# Side-chain changes in a minibinder for an aerolysin-like protein

The starting design was a 71-residue minibinder, made of an extended N-terminal segment and three helices, set against an aerolysin-like protein from Triplophysa tibetana.

Target sequence: MSSTQQSFNFNFQIKSLYKMATTLLTVGGGGGGPFFLNGLHNGASLQKIWVWVGALQVKAVRAWLTDGREQTFGIPLGAHQEFAFHPGELITSMSLWGNGVDTRLGAIKFNTSCNRNFIVKMTNPGLKREYTVDVGSGLCMGIEGRCGHDIDCMGFVFPVV

Starting binder: MITIPVPKEKAEKYKEIIEKEYGDELTEEQKKLAIVFMSKMPNEEAAKEFGRRFFEAAKRKGLLKDESERQ

The predicted pose of the binder on its target:
Amino acid sequence: MSSTQQSFNFNFQIKSLYKMATTLLTVGGGGGGPFFLNGLHNGASLQKIWVWVGALQVKAVRAWLTDGREQTFGIPLGAHQEFAFHPGELITSMSLWGNGVDTRLGAIKFNTSCNRNFIVKMTNPGLKREYTVDVGSGLCMGIEGRCGHDIDCMGFVFPVV
Amino acid sequence: MITIPVPKEKAEKYKEIIEKEYGDELTEEQKKLAIVFMSKMPNEEAAKEFGRRFFEAAKRKGLLKDESERQ
């Protein structure tokens, strides 16, 4: 084969990468089982997200990474709300809410470098504290949290810098 | 240990940009990380904007080299 793509290999110690590469704030409660989908091992980032909300909490999320991986957490019901990032689009601010009783994720809000926003909230009133997320440089590398039938808690993974 | 490959021409281009713009203020590990993320951007303009945000985040968090550590 005559067409060869050459690469530089960048090596990182795992501890050093986590310290310099990511922040994570999860919001909600402590139930459910752990989940994650992130690009820490290969540099992939969040490309698209679907969110299903119910009356009292975020029901489910589905995330797509730029490396083609995708996964659904929670059990979807009804219509979803979608955000798909343009290439190079970064998050400039983000807030998360619990459901008001510290058992589930209740709302997600973010703004982007393309002057777009994404706002999804449980439909009943009851949100309380807004948790502001440190988005670093704004490149979201994925999601992590805990889920069962609903999203018990979740956060978005960002580079520290 | 995690190894992330980057196409050679992107790695060389973004290394040059990072060294020229921020080389005295970033640690070697920070430069490597920045190059990796810049290489994931769709074009050079997006990569430069990411690099600026990367640098400003490091500065805001007190992660840049001290005066005594700079060349």
């Amino acid at each position: 084969m005559s067409s060869t793509q050459q690469s530089f290999n960048f090596n990182f110690q795992i501890k050093s990468l986590y310290k310099m590469a990511t922040t994570l704030l999860t919001v909600g409660g402590g139930g459910g089982g752990p989940f994650f989908l992130n690009g820490l091992h290969n540099g992939a980032s969040l490309q698209k997200i679907w969110v299903w909300v119910g009356a009292l909490q975020v029901k489910a999320v589905r995330a797509w990474l730029t490396d083609g991986r995708e996964q659904t957490f929670g059990i979807p019901l009804g219509a979803h709300q979608e955000f798909a990032f343009h290439p190079g689009e970064l998050i400039t601010s983000m807030s998360l809410w619990g459901n008001g009783v510290d058992t589930r994720l209740g709302a997600i809000k973010f703004n982007t470098s393309c002057n777009r926003n994404f706002i999804v909230k449980m439909t009943n009133p009851g949100l309380k504290r807004e948790y502001t997320v440190d988005v670093g440089s704004g490149l979201c590398m994925g999601i992590e949290g805990r889920c069962g039938h609903d999203i018990d808690c979740m956060g978005f993974v960002f580079p520290v810098v | 240990m995690i190894t992330i490959p980057v196409p050679k021409e992107k790695a060389e281009k973004y290394k040059e940009i990072i060294e020229k713009e921020y080389g005295d203020e970033l640690t070697e590990e920070q430069k490597k990380l920045a190059i990796v993320f810049m290489s994931k951007m769709p074009n050079e303009e997006a990569a430069k904007e990411f690099g600026r945000r990367f640098f400003e985040a490091a500065k805001r968090k007190g992660l840049l080299k001290d005066e005594s550590e700079r060349q």

The binder's N-terminal segment ran along a target loop, pairing backbone to backbone with Phe8, Phe10 and Phe12. From helix 2, binder Phe37 rested on target Leu139, Met141 and Pro159. Helix 3 placed Phe50 against target Leu90, Ser137 and Leu139, and Phe54 against target Val161, while binder Arg60 and Lys61 formed salt bridges with target Asp134.

All structures and binding effects described here are computed estimates that only experiments could confirm. Each variant was compared with the template, the best design up to that point, and mutations always refer to the binder.

## p.Ile2Val and p.Pro42Ala

Ile2, in the N-terminal segment, paired with the backbone of target Phe12 and lay against Ile14 and His41. Pro42, in the loop after helix 2, touched target Pro87 and Gly88.

The variant was strongly disfavored by the calculation. Val2 kept the backbone pairing but moved its packing to target Leu17, and Ala42 reached only Pro87. The smaller side chains probably filled their sites less well, although either could have been responsible.

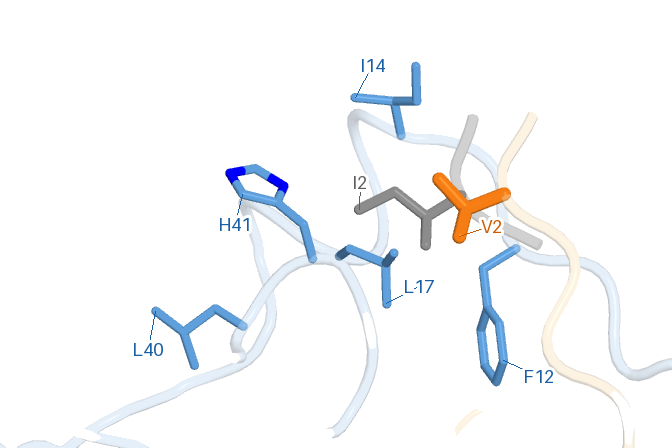
Close-up of p.Ile2Val near target Phe12, Ile14, Leu17 and His41, with the old side chain gray, the new one orange and target residues blue. Throughout, dashed lines are the polar contacts of just the one model drawn; only those that persist from model to model count as bonds in the text.

## p.Pro5Glu and p.Glu12Ser

Pro5 only grazed target Ser7, Phe8 and Asn9, and Glu12 in helix 1 had no lasting target contact.

Predicted binding was essentially unchanged, and the template stayed. Glu5 hydrogen-bonded to target Ser7, while Ser12 remained out of contact. An exposed hydrogen bond may gain little because water offers the same partnership.

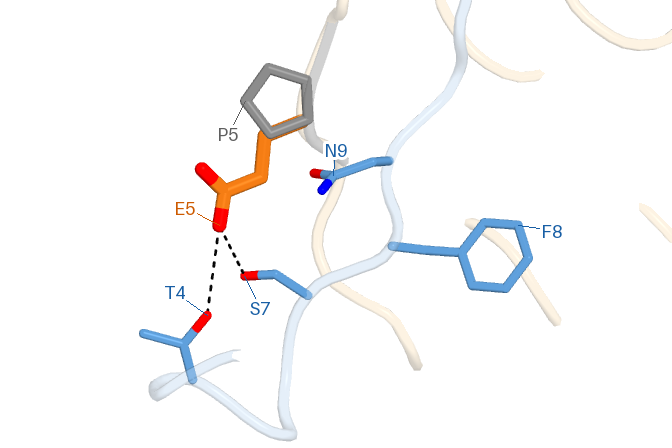
The p.Pro5Glu site beside target Ser7, Phe8 and Asn9.

## p.Lys8Glu and p.Lys15Leu

In helix 1, Lys8 leaned on target Gln6 and shared a backbone hydrogen bond with it. Binder Lys15 did not steadily touch the target.

The modelled interface improved, and this variant became the template. Glu8 settled against target Phe8 and Asn9, whereas Leu15 still had no partner. Glutamate may have suited the loop better, or leucine may have stabilized the helix; the pair could not distinguish these explanations.

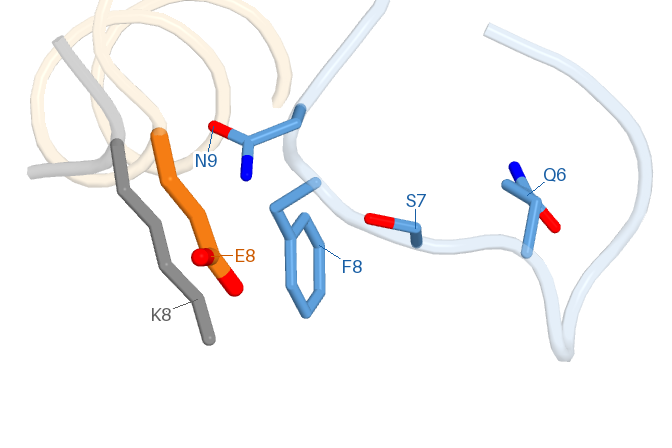
The p.Lys8Glu site with target Gln6, Ser7, Phe8 and Asn9.

## p.Phe37Ile and p.Arg60Lys

In the new template, Phe37 covered target Met20, Leu139, Met141 and Pro159. Arg60 in helix 3 now only brushed target Gly136.

This pair ranked worse and was dropped. Ile37 retained Leu139 alone, and Lys60 had no steady contact. The likelier cause was that a short, branched side chain could not span the hydrophobic patch as the ring had.

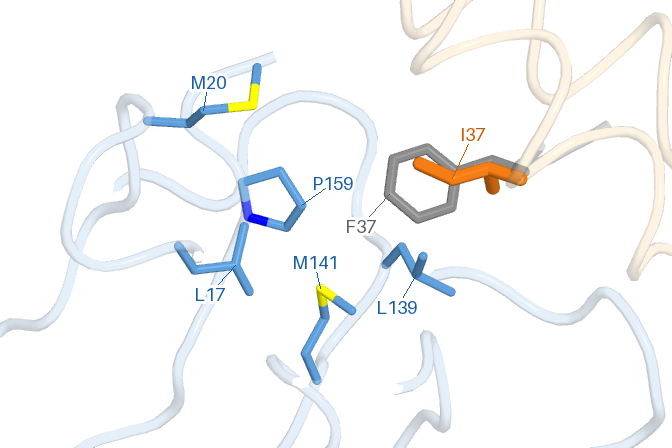
The p.Phe37Ile site facing target Met20, Leu139, Met141 and Pro159.

## p.Glu19Lys and p.Lys32Glu

Glu19 in helix 1 lay clear of the target, while Lys32 in helix 2 rested on target Phe12.

The calculation favored these charge reversals, and both entered the template. The binder shifted its pose, with Glu32 only skimming target Phe12 and Gln13 and Lys19 making no steady contact. Direct contacts did not explain the gain, which may have come from the new placement or charge distribution.

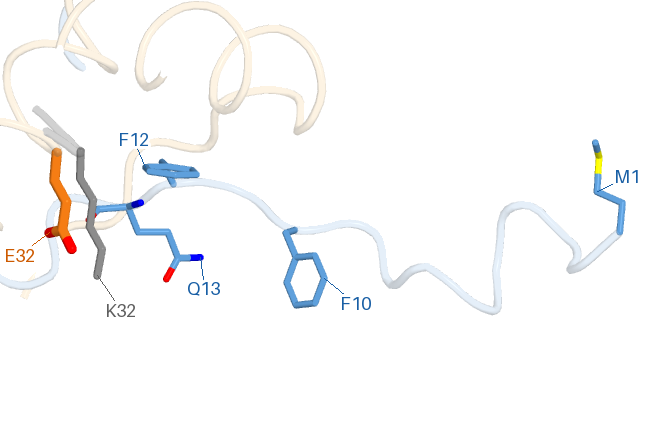
The p.Lys32Glu site near target Phe10, Phe12 and Gln13.

## p.Val6Ile and p.Phe54Leu

Val6 lightly touched target Phe10, Asn11 and Phe12. Phe54 sat on Val161, the last residue of the target chain.

Predicted binding was much weaker, so neither mutation was kept. Ile6 met target Phe10, and Leu54 reached Ser137, Val160 and Val161. However, the pose moved, and binder Ile2, Ile4 and Phe37 lost target His41, Asn42 and Pro159, respectively. Local gains apparently came at the expense of the wider fit.

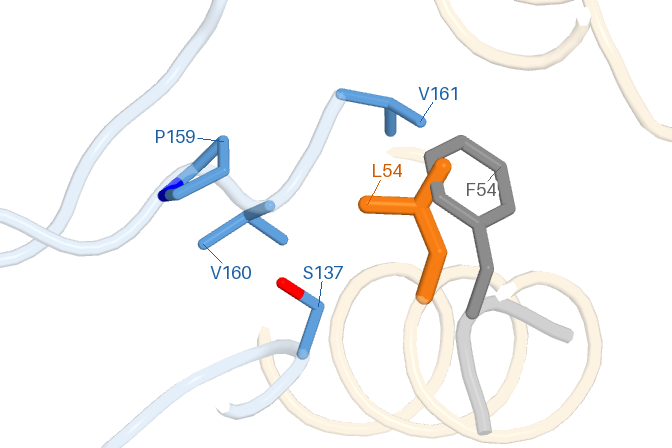
The p.Phe54Leu site with target Ser137, Pro159, Val160 and Val161.

## p.Pro7Ser and p.Phe54Leu

Pro7, just before helix 1, grazed target Phe10 and Asn11, and Phe54 lay on target Val161.

The combination was computed to be unfavorable and was discarded. Ser7 remained peripheral, and Leu54 again spread across target Ser137, Val160 and Val161. Binder Ala57 left Val161, and binder Lys61 lost its hydrogen bond to the Val160 backbone, suggesting that helix 3 was seated less well.

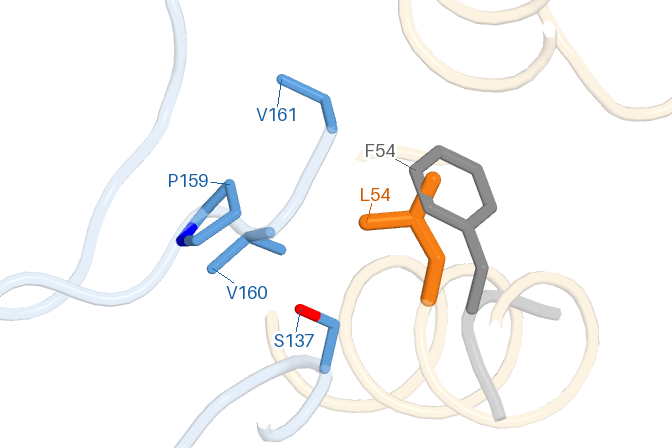
Target Ser137, Pro159, Val160 and Val161 around p.Phe54Leu.

## p.Met41Val and p.Phe54Leu

Met41, in the loop after helix 2, made glancing contact with target Gly88 and Leu139. Its mutation accompanied the same replacement of the ring on target Val161.

The modelled interface deteriorated sharply, and the template was retained. Val41 pressed on target Gly88 and Leu54 made its familiar contacts, but the pose shifted and the same Ala57 and Lys61 interactions disappeared. Losses with different partners implicated Leu54, although it was never tested alone.

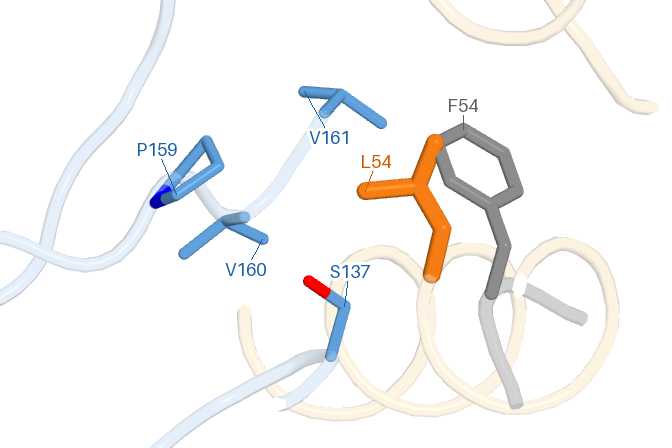
Close-up of p.Phe54Leu beside target Ser137 and Pro159 to Val161.

## p.Glu32Gln and p.Ala46Lys

Glu32 skimmed target Phe12 and Gln13, and Ala46 in helix 3 had no steady partner.

The variant ranked level with the template and was not adopted. Gln32 brushed target Asn11 through Ile14, while Lys46 just reached Gly88 and Cys114. A negative charge at position 32 therefore seemed dispensable, unless the mutations offset each other.

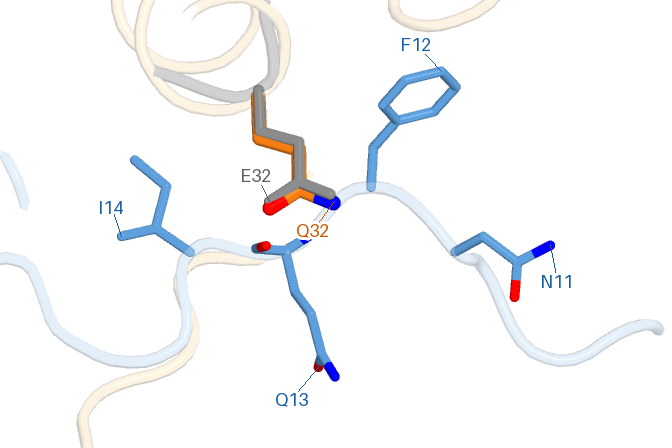
The p.Glu32Gln site along target Asn11, Phe12, Gln13 and Ile14.

## p.Thr3Leu and p.Leu15Arg

Thr3 lay against target Gln13, while Leu15 remained off the interface.

The calculation showed no real preference, so the template stood. Leu3 contacted target Ile14 and Ser16. Binder Arg15 approached the like-charged target Lys15, which also formed a salt bridge with binder Glu32. Attraction and repulsion may have roughly cancelled.

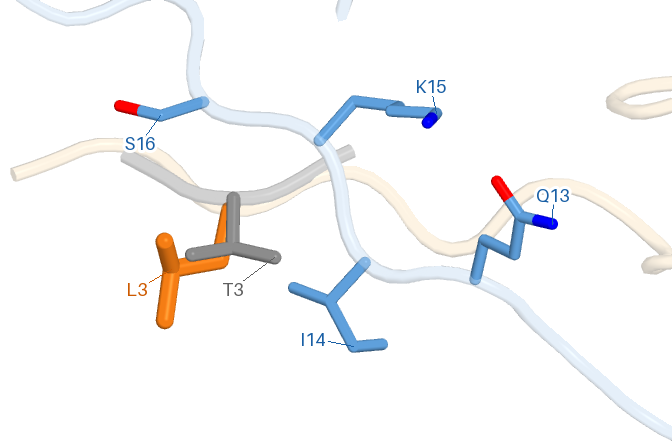
The p.Thr3Leu site beside target Gln13, Ile14, Lys15 and Ser16.

## p.Phe37Met and p.Phe54Ile

Phe37 spanned target Met20, Leu139, Met141 and Pro159, and Phe54 covered target Val161.

This variant ranked far worse and was set aside. In a shifted pose, Met37 held only Met141. Ile54 still touched Val161, but binder Ala57 no longer did, and Lys61 lost its backbone hydrogen bond. Hydrophobicity alone seemed insufficient without the breadth of the rings.

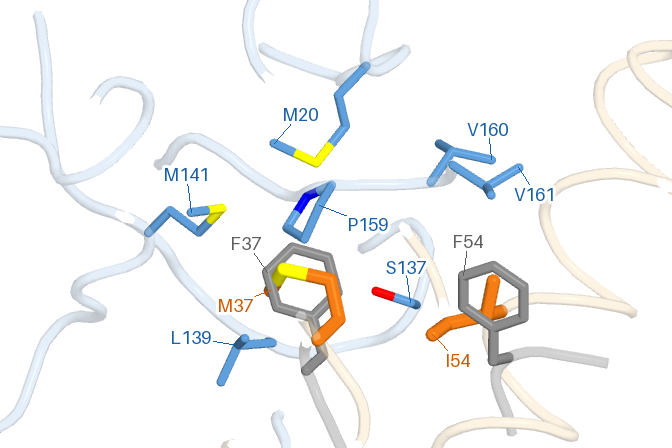
The p.Phe37Met and p.Phe54Ile sites with target Met20, Leu139, Met141, Pro159 and Val161.

## p.Glu8Lys and p.Arg53His

In the current template, Glu8 rested on target Phe10, and Arg53 in helix 3 lay against target Ser137.

The pair was computed to be highly unfavorable and went no further. Lys8 had no steady contact, while His53 touched target Leu90 and Ser137. The pose changed, and binder Ile2 and Ile4 lost packing, so a loosened N-terminal segment may have contributed.

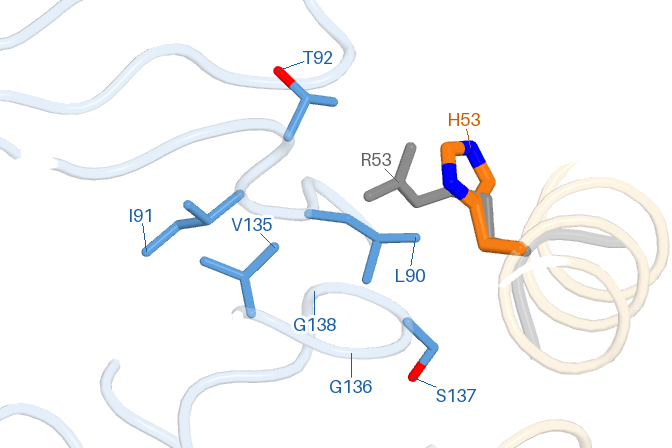
The p.Arg53His site near target Leu90, Thr92, Gly136 and Ser137.

## p.Arg53His and p.Ala57Val

Arg53 contacted target Ser137, and Ala57, a turn further along, fitted against Gly136 and Val161.

Predicted binding became far weaker, and both mutations were rejected. The binder moved, bringing His53 to target Leu90 and Ser113 and Val57 to Leu90, while binder Phe50 left Ser137. Valine may have been too bulky for alanine's close approach, though histidine could also have displaced the helix.

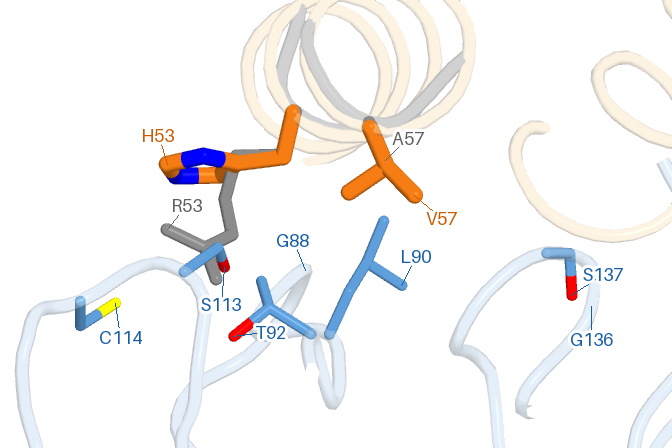
The p.Arg53His and p.Ala57Val sites near target Leu90, Ser113, Gly136 and Ser137, with the old binder laid onto the new pose.

## p.Val6Phe and p.Arg53Glu

Val6 had only marginal contact with target Phe10 through Phe12, and Arg53 leaned on target Ser137.

The ranking hardly moved, and the template stayed. In an altered pose, Phe6 met target Phe8, Asn9, Phe12 and Gln13, while Glu53 touched Leu90 and Ser137. Position 53 may not have needed a positive charge, or the added ring may have compensated for its loss.

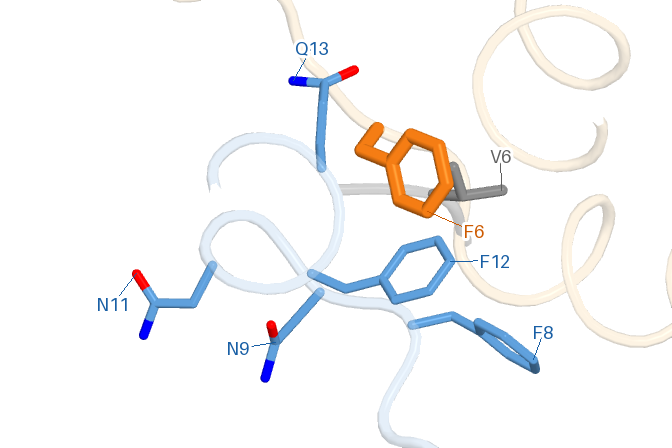
The p.Val6Phe site among target Phe8, Asn9, Phe12 and Gln13.

## p.Arg53His and p.Leu63Lys

Arg53 lay on target Ser137, and Leu63, just beyond helix 3, grazed target Val160 and Val161.

The calculation disfavored this variant, which was not kept. Lys63 stayed marginal, His53 exchanged Ser137 for Leu90, and binder Lys61 let go of Val160. Since every histidine variant lost ground while the glutamate variant did not, ring shape may have mattered more than charge at position 53.

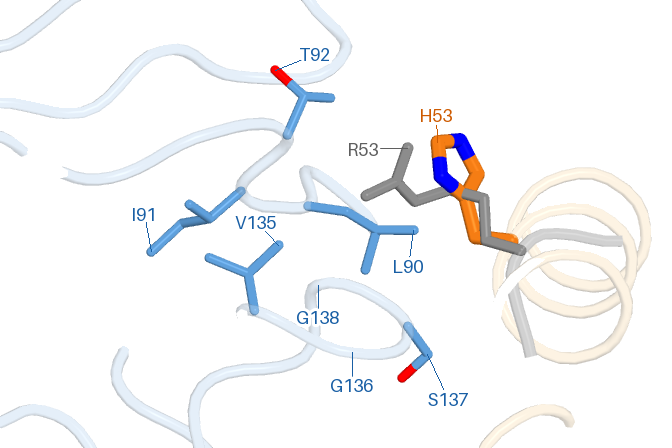
Target Leu90, Thr92, Gly136 and Ser137 around p.Arg53His.

## p.Glu32Lys and p.Phe54Trp

Glu32 sat at the edge of target Phe12 and Gln13, and Phe54 rested on target Val161.

The modelled interface deteriorated, leaving the template in place. Lys32 lay on target Phe12 and Ile14, and Trp54 on Ser137 and Val161. Binder Ala57 again lost Val161, and Lys61 its backbone hydrogen bond. Tryptophan may have fitted no better than the aliphatic replacements, although the restored lysine could have shared the blame.

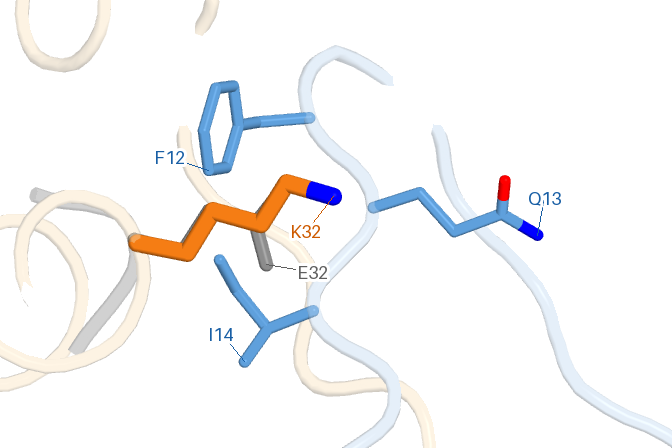
The p.Glu32Lys site beside target Phe12, Gln13 and Ile14.

## The final design

The best design carried p.Lys8Glu, p.Lys15Leu, p.Glu19Lys and p.Lys32Glu. It ranked far better than the start, with a confidently predicted interface.

Final binder: MITIPVPEEKAEKYLEIIKKEYGDELTEEQKELAIVFMSKMPNEEAAKEFGRRFFEAAKRKGLLKDESERQ

The target loop now lay in a different register, with binder Ile2 paired to the backbone of target Lys15 instead of Phe12.

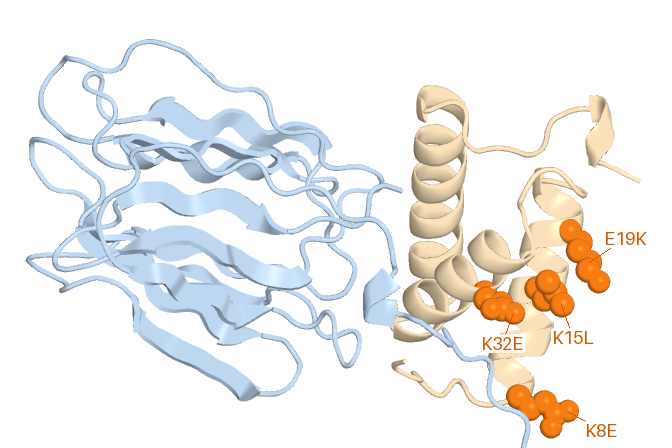
The final complex, with the target pale blue, the binder pale orange and side chains that differ from the start as orange spheres.

## What the predictions favored for this target

The predictions favored a largely hydrophobic interface, though paired mutations left individual contributions uncertain. Binder Ile2 and Ile4 supplied aliphatic packing near target Leu17, His41 and Asn42, while binder Leu33, Ile35 and Val36 covered target Phe12 and Ile14. Binder Pro42 fitted against target Pro87 and Gly88.

Phenylalanine was preferred at position 37, across target Met20, Leu139, Met141 and Pro159, and at position 54, on target Val161. Binder Phe50, never varied, covered target Leu90 and Leu139. Helix 3 appeared to suit a flexible polar residue at 53, a small one at 57, and Lys61 linking to target Asp134 and the Val160 backbone. At the margins, the calculation favored designs with glutamate at 8 and glutamate or glutamine at 32.

Changes to avoid, by these predictions, were replacing Phe37 or Phe54, placing histidine at 53, shrinking Ile2 and Pro42 together, and probably enlarging Ala57. New local contacts did not make up for unseating the rest of the binder.